Mutating a minibinder against a replicative DNA helicase

The target is a replicative DNA helicase from Gammaproteobacteria.

Target sequence, possibly a single domain: MINTKIYHSTYVLAEKLLDADSADDKKTFDMLYVQLTDLCIENEKANKDHPEQWETLADFTEDLDEALVIYQKALDKASAIQSKEHLSSIAFSMAELQSELGQTEAAIKSLQSAKITASKLDNKAFKVEINQRLTKLLAE

Starting binder: SSSLEEFLRRIAIFVRRRLILSKDSESSIENEKELIERAIELIKKRADPDNPKAKEAIKIFKEQYDALEKEKNEKKVFNQ

A model of the two together, with the target as the first chain:
């Protein structure tokens, strides 16, 4: 479980970013993206960092190659705290982007990694989703 | 501004992560259902309701909503 303050701050910004994206409001989206970036940097400098904020930043990063770099940062931080939830979530999100970029072999590796870490979770629906997506990619 | 496909990917990722991080309790399930309802509302704001990509995304979210209702009922039986 992440720190409640980081979770709340990140969640509020993510909701606002989704609202702006839904309204096709690029100006507001870009402003909020800067706020989320600043939040991540401030928390890192204050030794209050967590993979959740970097994963969230990557979710809203428009350049998919840049998003993958940020997901890797989030993955390294999730590994450092041994969070199987974030490890599997990040790897699944990376696979989605890698598939969209046409990087099928990398997407398969990311899904296989997500499957391993998700095996230790108590979320059957997510495990099913991982296996379904992996089966689909292997058949392509 | 992002494409519809980009928006749909982001909202799906955001909801999925919330579902993964949530604890399996009755109150958590209600919060997750509310999140899915809000996600559907945001899709309807962004896209024509007849758009095939938007319809498919909404269908998937409705299936997830129904699955959470089923899980809630199973937990009530299990905890009796």
């Amino acid at each position: 479980m992440i720190n409640t303050k980081i979770y709340h701050s990140t969640y509020v910004l993510a909701e606002k970013l989704l609202d702006a994206d839904s309204a096709d409001d690029k100006k507001t989206f870009d402003m909020l993206y800067v706020q989320l970036t600043d939040l991540c940097i401030e928390n890192e400098k204050a030794n209050k960092d967590h993979p959740e904020q970097w994963e969230t930043l990557a979710d809203f990063t428009e350049d998919l190659d840049e998003a993958l770099v940020i997901y890797q940062k989030a993955l390294d931080k999730a590994s450092a705290i041994q969070s199987k939830e974030h490890l599997s979530s990040i790897a699944f999100s990376m696979a989605e982007l890698q598939s969209e970029l046409g990087q099928t072999e990398a997407a398969i590796k990311s899904l296989q990694s997500a499957k391993i870490t998700a095996s230790k979770l108590d979320n059957k629906a997510f495990k099913v989703e991982i296996n379904q997506r992996l089966t689909k990619l292997l058949a392509e | 501004s992002s494409s519809l496909e980009e928006f749909l990917r982001r909202i799906a990722i955001f909801v999925r992560r919330r579902l993964i991080l949530s604890k399996d309790s009755e109150s958590s399930i209600e919060n997750e259902k509310e999140l899915i309802e809000r996600a559907i509302e945001l899709i309807k704001k962004r896209a024509d309701p007849d758009n095939p990509k938007a319809k498919e995304a909404i269908k998937i979210f409705k299936e997830q909503y129904d699955a959470l209702e089923k899980e809630k009922n199973e937990k009530k039986v299990f905890n009796q």

Every structure and outcome here comes from comparing computer predictions, and none is measured.

Trial 1. What does Ser1Gly/Phe7Trp do to the starting binder?

Result: a large predicted loss. At the binder's N terminus, Gly1 still hydrogen bonds to target Asp24, using its backbone, and Trp7 in helix 1 lies against target Asp21 and Ser22 as phenylalanine did. In helix 2, however, Leu42 loses its hold on target Ser22, and Arg46 its hydrogen bond to the backbone of target Asp21. The larger ring may push that helix away, though the glycine could also matter. The starting binder remains the parent, the best design so far, on which the next mutations are made.

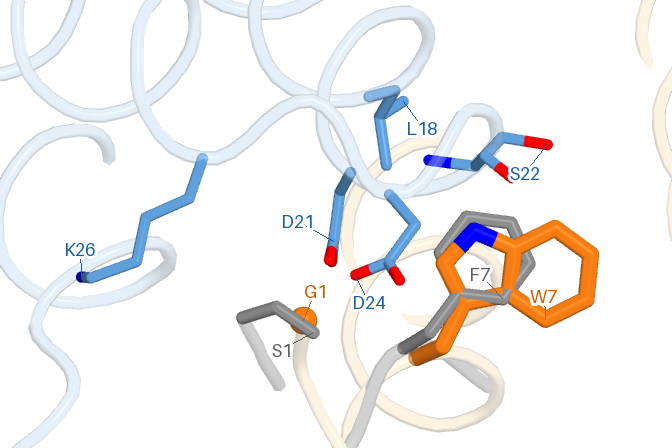
Ser1Gly/Phe7Trp near target Asp21, Ser22 and Asp24, with old side chains in gray, new ones in orange and target residues in blue. In every panel, a dashed line is a polar contact in that particular model; the text follows the consensus of the predictions, so the two can differ.

Trial 2. How does Lys23Gly/Lys45Ala fare?

Result: essentially no change, so the parent stays. The binder's loop residue Lys23 only grazes target Met1, and glycine makes no lasting contact. In helix 2, position 45 brushes target Ser22 as either lysine or alanine. Neither lysine seems to contribute much.

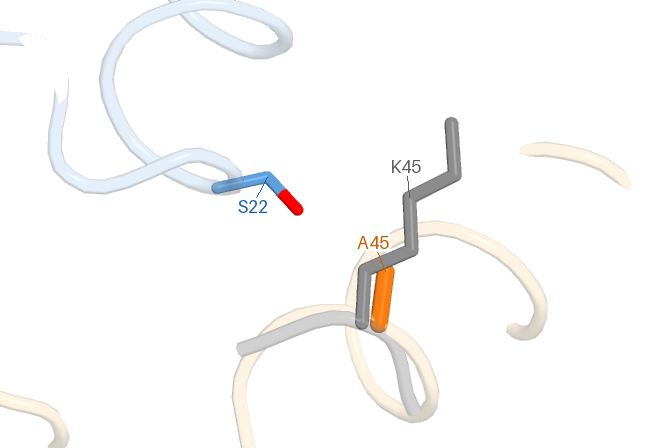
Lys45Ala beside target Ser22.

Trial 3. What happens with Arg16Leu/Arg17Ser/Leu42Val?

Result: the design ranks far lower. It cannot be placed reliably on the target, so only the parent's contacts offer clues. In helix 1, Arg16 lies along target Phe92 and Phe126 and forms salt bridges with Glu96 and Glu129. Binder Arg17 pairs with target Glu52 and Asp59 and hydrogen bonds to Thr56, while Leu42 in helix 2 holds target Ser22. Removing positive charge from such an acidic surface is a plausible cause, but the mutations cannot be judged separately.

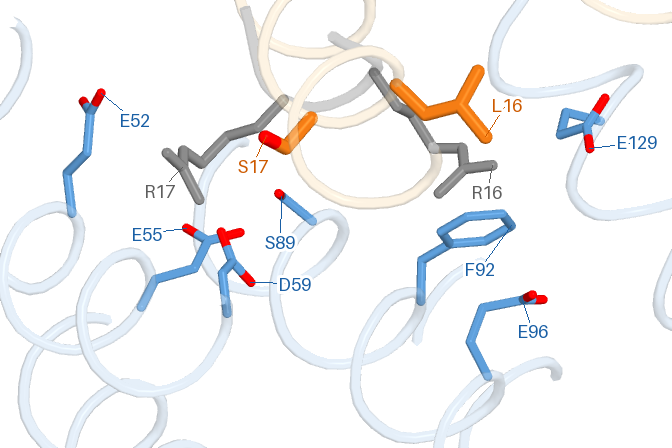
Arg16Leu/Arg17Ser among target Glu52, Asp59, Phe92, Glu96 and Glu129.

Trial 4. Where does Glu6Leu/Arg9Leu/Arg10Ala, all in helix 1, rank?

Result: about level with the parent, which is retained. Binder positions 9 and 10 give up salt bridges to target Glu100 and Asp21 but still touch target Leu97 and Phe60. Leu6 reaches target Glu62 and Leu64, where glutamate had no stable partner, and binder Arg46 gains a salt bridge to target Asp24. The new contacts may offset the lost ones.

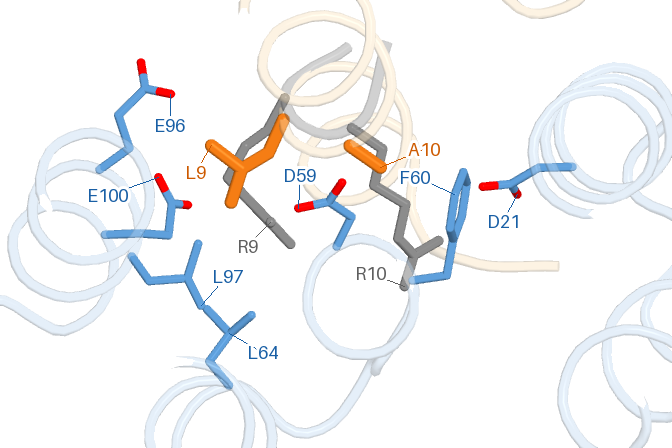
Arg9Leu/Arg10Ala with target Asp21, Phe60, Leu97 and Glu100.

Trial 5. What is the effect of Ser2Arg/Phe7Tyr/Leu21Asn?

Result: the predicted loss is large. In helix 1, Leu21 rests against target Glu85 and His86, which the polar asparagine hardly reaches. Binder Tyr7 keeps the old ring's contacts, but the binder's Leu42 no longer nestles against target Ser22. Arg2 trades a hydrogen bond to target Asp21 for a salt bridge to target Glu62. Looser packing may explain the drop, though no mutation is isolated.

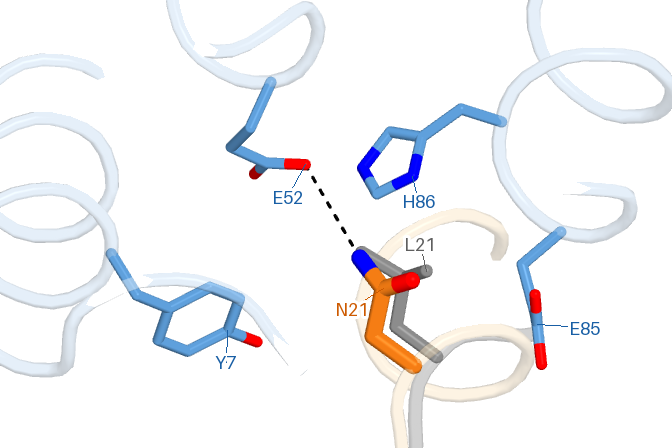
Leu21Asn near target Glu52, Glu85 and His86.

Trial 6. How does Ser2Ala/Ile13Met/Arg16Asn compare with the parent?

Result: it ranks lower. Met13, in helix 1, settles against target Tyr71, Ser93 and Leu97, where isoleucine made only glancing contact. But Ala2 loses the hydrogen bond to target Asp21, and the short, neutral Asn16 loses arginine's salt bridges and its contact with the target's aromatic rings. The added packing apparently does not compensate.

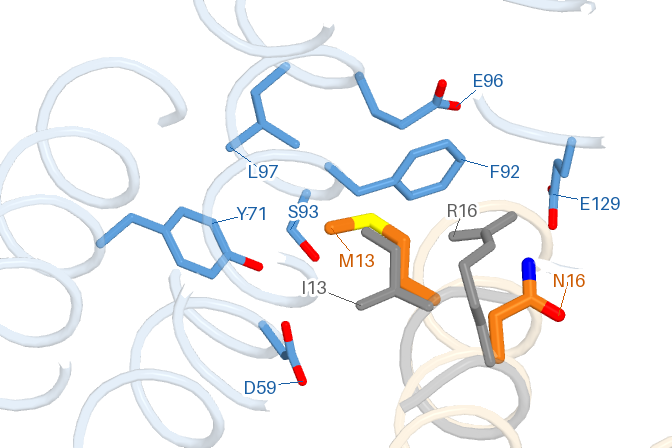
Ile13Met/Arg16Asn with target Tyr71, Phe92, Ser93, Leu97 and Glu129.

Trial 7. What comes of Arg17Phe/Arg38Lys/Leu42Glu?

Result: a large predicted loss, with no trustworthy model of the complex. Phenylalanine cannot replace the salt bridges from binder Arg17 to target Glu52 and Asp59. In helix 2, Glu42 brings negative charge to a position beside target Ser22, in an already acidic stretch. Either could be costly, and the effect at binder position 38, where arginine only skims target Glu15, cannot be separated from theirs.

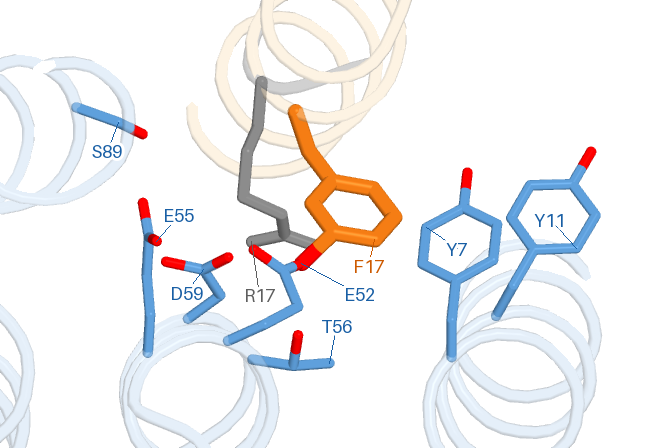
Arg17Phe among target Glu52, Glu55, Thr56 and Asp59.

Trial 8. What does Arg38Lys/Lys45Gln, both in helix 2, do?

Result: a predicted gain, and this design becomes the parent. Lys38 forms salt bridges with target Glu15 and Asp19, where arginine made only a faint contact with Glu15. Gln45 turns a light touch on target Ser22 into a hydrogen bond, a natural role for its amide. Together they appear to anchor helix 2 more firmly.

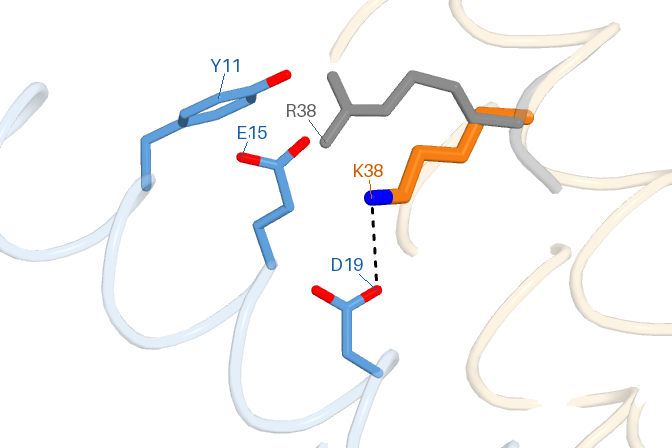
Arg38Lys with target Tyr11, Glu15 and Asp19.

Trial 9. How does Arg9Met/Arg16Gly fare?

Result: the ranking hardly moves, and the parent stays. Met9 loses the salt bridge to target Glu100 but lies across target Leu64, Leu97 and Glu100. Gly16 gives up target Phe92, Phe126 and Glu129 altogether. Among other shifts, binder Ile11 and Phe14 gain contact with target Leu18 and Phe60, respectively. Added nonpolar contact may make up for the missing arginines.

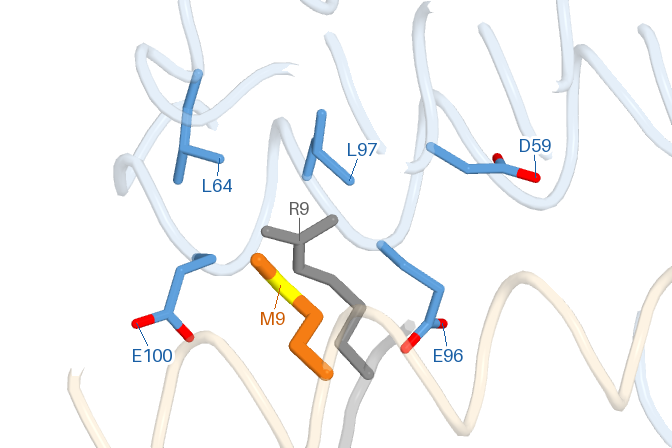
Arg9Met beside target Leu64, Leu97 and Glu100.

Trial 10. What happens with Ser2Arg/Ile13Ala/Glu26Ile?

Result: the design ranks higher and is the new parent. Arg2 loses serine's hydrogen bond to target Asp21 and just reaches target Lys26. Ala13 stays in marginal contact with target Asp59 and Ser93, and position 26, in helix 2, has no stable target partner before or after. Nearby packing shifts both ways, so the contacts do not explain the gain.

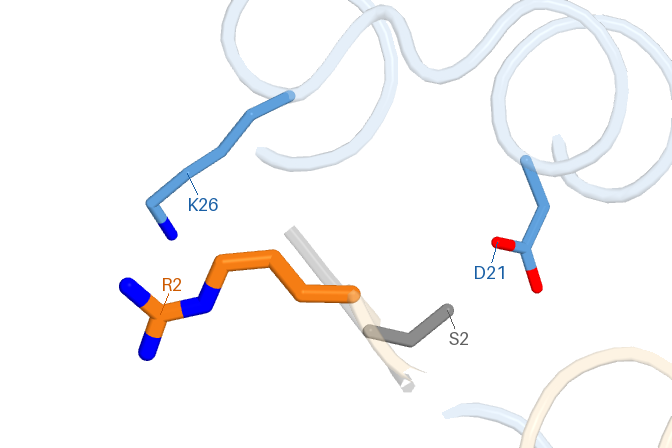
Ser2Arg near target Asp21 and Lys26.

Trial 11. Where does Arg17Asn/Arg18His/Arg46His rank?

Result: far lower than the parent. Asn17 offers only hydrogen bonds in place of salt bridges to target Glu52, Glu55 and Asp59. Its helix 1 neighbor His18 keeps a hydrogen bond to target Tyr7 but loses the packing against target Tyr7 and Tyr11 and the salt bridge to Glu52. Binder His46 stays on target Ser22 but releases Asp21. Shorter, largely neutral side chains seem to be poor substitutes for arginine at these acidic sites.

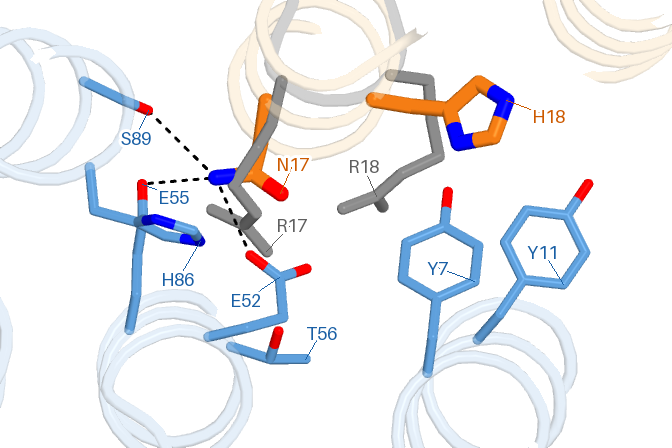
Arg17Asn/Arg18His with target Tyr7, Tyr11, Glu52, Glu55 and Ser89.

Trial 12. What is the effect of Ser1Phe/Arg9Asn/Phe14Met?

Result: a large predicted loss. In helix 1, the ring of Phe14 covers a nonpolar patch formed by target Tyr11, Ala14 and Leu18. Methionine keeps Leu18 but shifts toward target Asp59 and Phe60. Asn9 loses both the packing against target Glu96 and Leu97 and the salt bridge to Glu100, while binder Phe1 finds little to touch. The losses at positions 9 and 14 may both matter.

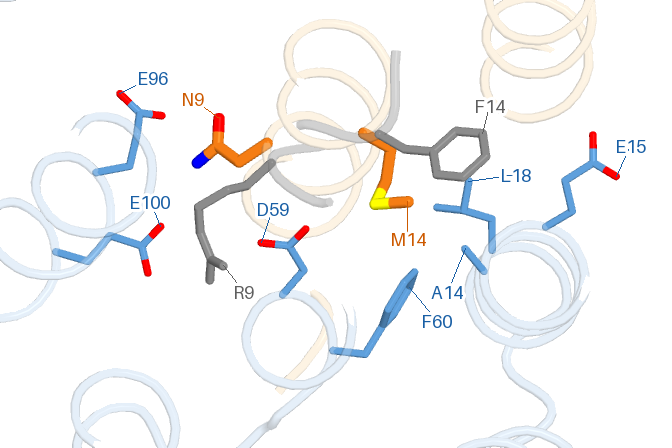
Arg9Asn/Phe14Met with target Ala14, Leu18, Phe60 and Glu100.

Trial 13. How does Arg9Glu/Arg16Ala compare with the parent?

Result: it ranks much lower. Glu9 puts a negative charge next to target Glu100, where there was a salt bridge, and Ala16 no longer reaches target Phe92, Phe126 or Glu129. Since losing Arg16 is tolerated alongside Met9 in trial 9, repulsion and lost packing at position 9 are the likelier cause, although the parents differ.

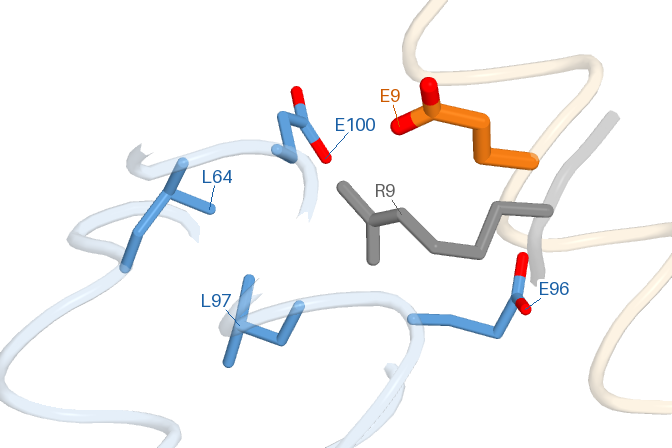
Arg9Glu near target Glu96, Leu97 and Glu100.

Trial 14. What comes of Ala13Met/Phe14Met?

Result: a predicted loss. Met13 adds contact with target Ser93 and Glu96, while Met14 keeps target Ala14 and Leu18 but exchanges Tyr11 for Phe60. Binder Ile11 slips off target Leu18, and binder Arg18 loses its hydrogen bond to target Tyr7. A flat ring may fit position 14 better than a flexible chain, or bulk at position 13 may shift the helix.

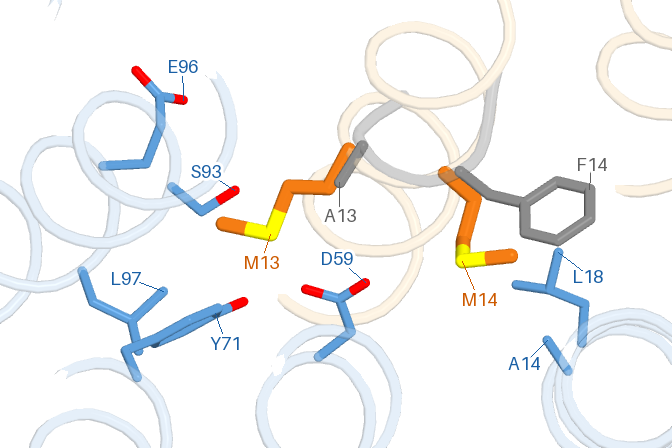
Ala13Met/Phe14Met with target Ala14, Leu18, Ser93 and Glu96.

Trial 15. What does Leu21Asn/Arg46Thr do?

Result: this variant ranks lower. Asn21 touches target Glu85 but loses His86. Thr46 hydrogen bonds to target Ser22 but cannot replace arginine's salt bridge to target Asp21. Binder Lys38 also loses target Asp19, and binder Leu42 and Gln45 lose their hydrogen bonds to target Ser22, suggesting that helix 2 sits less securely.

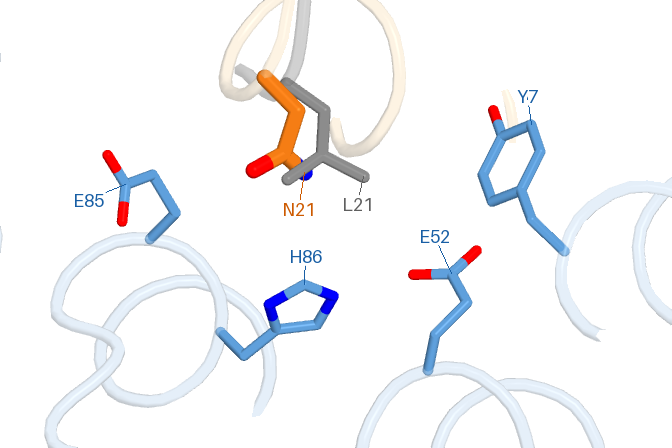
Leu21Asn beside target Glu85 and His86.

Trial 16. How does Arg10Ala/Ile11Leu/Ser22Ala fare?

Result: a predicted gain, making this the new parent. Ala10 still touches target Phe60 but gives up the salt bridge to target Asp21 and the hydrogen bond to the backbone of Asp59. Binder Arg2 now pairs with that Asp21, and binder Gln45 adds a hydrogen bond to the backbone of target Ser22. Leu11 meets target Leu18 as isoleucine did, and the binder's own residue 22, in a loop, makes no lasting contact either way. Trimming Arg10 may make room for Arg2, though the credit belongs to the combination.

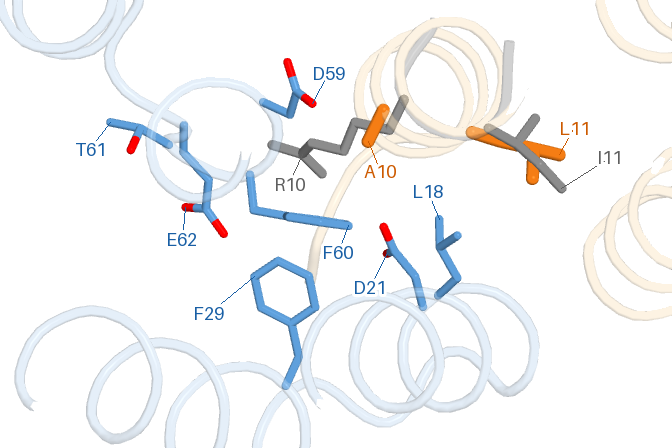
Arg10Ala/Ile11Leu with target Leu18, Asp21, Asp59 and Phe60.

Trial 17. What happens with Leu21Met/Arg46Tyr?

Result: the design ranks far lower. Met21 preserves the contacts with target Glu85 and His86. Tyr46 lies against target Asp21 and Ser22 but has no charge to pair with Asp21 or Asp24, and binder Leu42 and Gln45 each lose a hydrogen bond to target Ser22. This points to position 46, without isolating it.

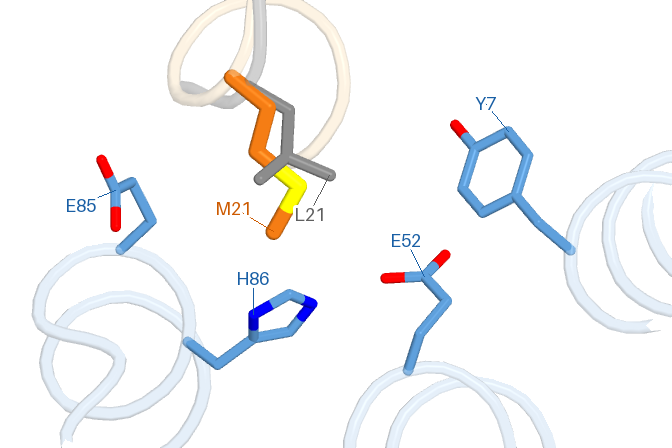
Leu21Met near target Glu85 and His86.

The best design overall comes from trial 16. It carries Ser2Arg/Arg10Ala/Ile11Leu/Ile13Ala/Ser22Ala/Glu26Ile/Arg38Lys/Lys45Gln, ranks far higher than the starting binder and has a confidently predicted interface.

Final binder: SRSLEEFLRALAAFVRRRLILAKDSISSIENEKELIEKAIELIKQRADPDNPKAKEAIKIFKEQYDALEKEKNEKKVFNQ

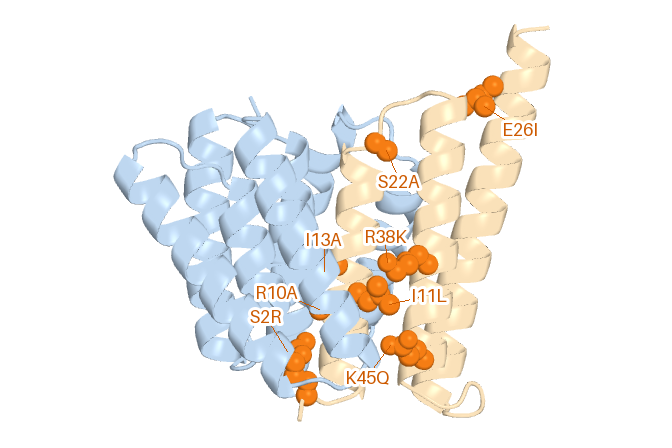
The final complex, with the target in pale blue, the binder in pale orange and side chains that differ from the start as orange spheres.

For this target, the predictions favor positive charges aimed at its acidic patches, with nonpolar side chains between them. On binder helix 1, that means Arg17 facing target Glu52, Glu55 and Asp59, and Arg18 reaching target Tyr7, Tyr11 and Glu52. Every design that replaces Arg17 ranks far lower, though always with other mutations present. The packing comes from Phe7 on target Asp21 and Ser22, Leu11 and Phe14 around target Leu18, and Ile20 and Leu21 around target Glu85. Binder Arg16 suits the aromatic and acidic site around target Phe126 and Glu129, but is dispensable in one combination. Binder position 9 accepts arginine, leucine or methionine against target Leu97, and alanine is enough at 10 and 13.

Along the target stretch from Glu15 to Asp24, the predictions favor a polar network from the binder: Arg2, Lys38 and Arg46 for salt bridges, with Gln45 and the backbone of Leu42 hydrogen bonding to target Ser22. Judging from mutations made in combination, they disfavor a binder with glutamate or asparagine at 9, a larger ring at 7, methionine at 13 or 14, asparagine at 21, or no positive charge at 17 or 46.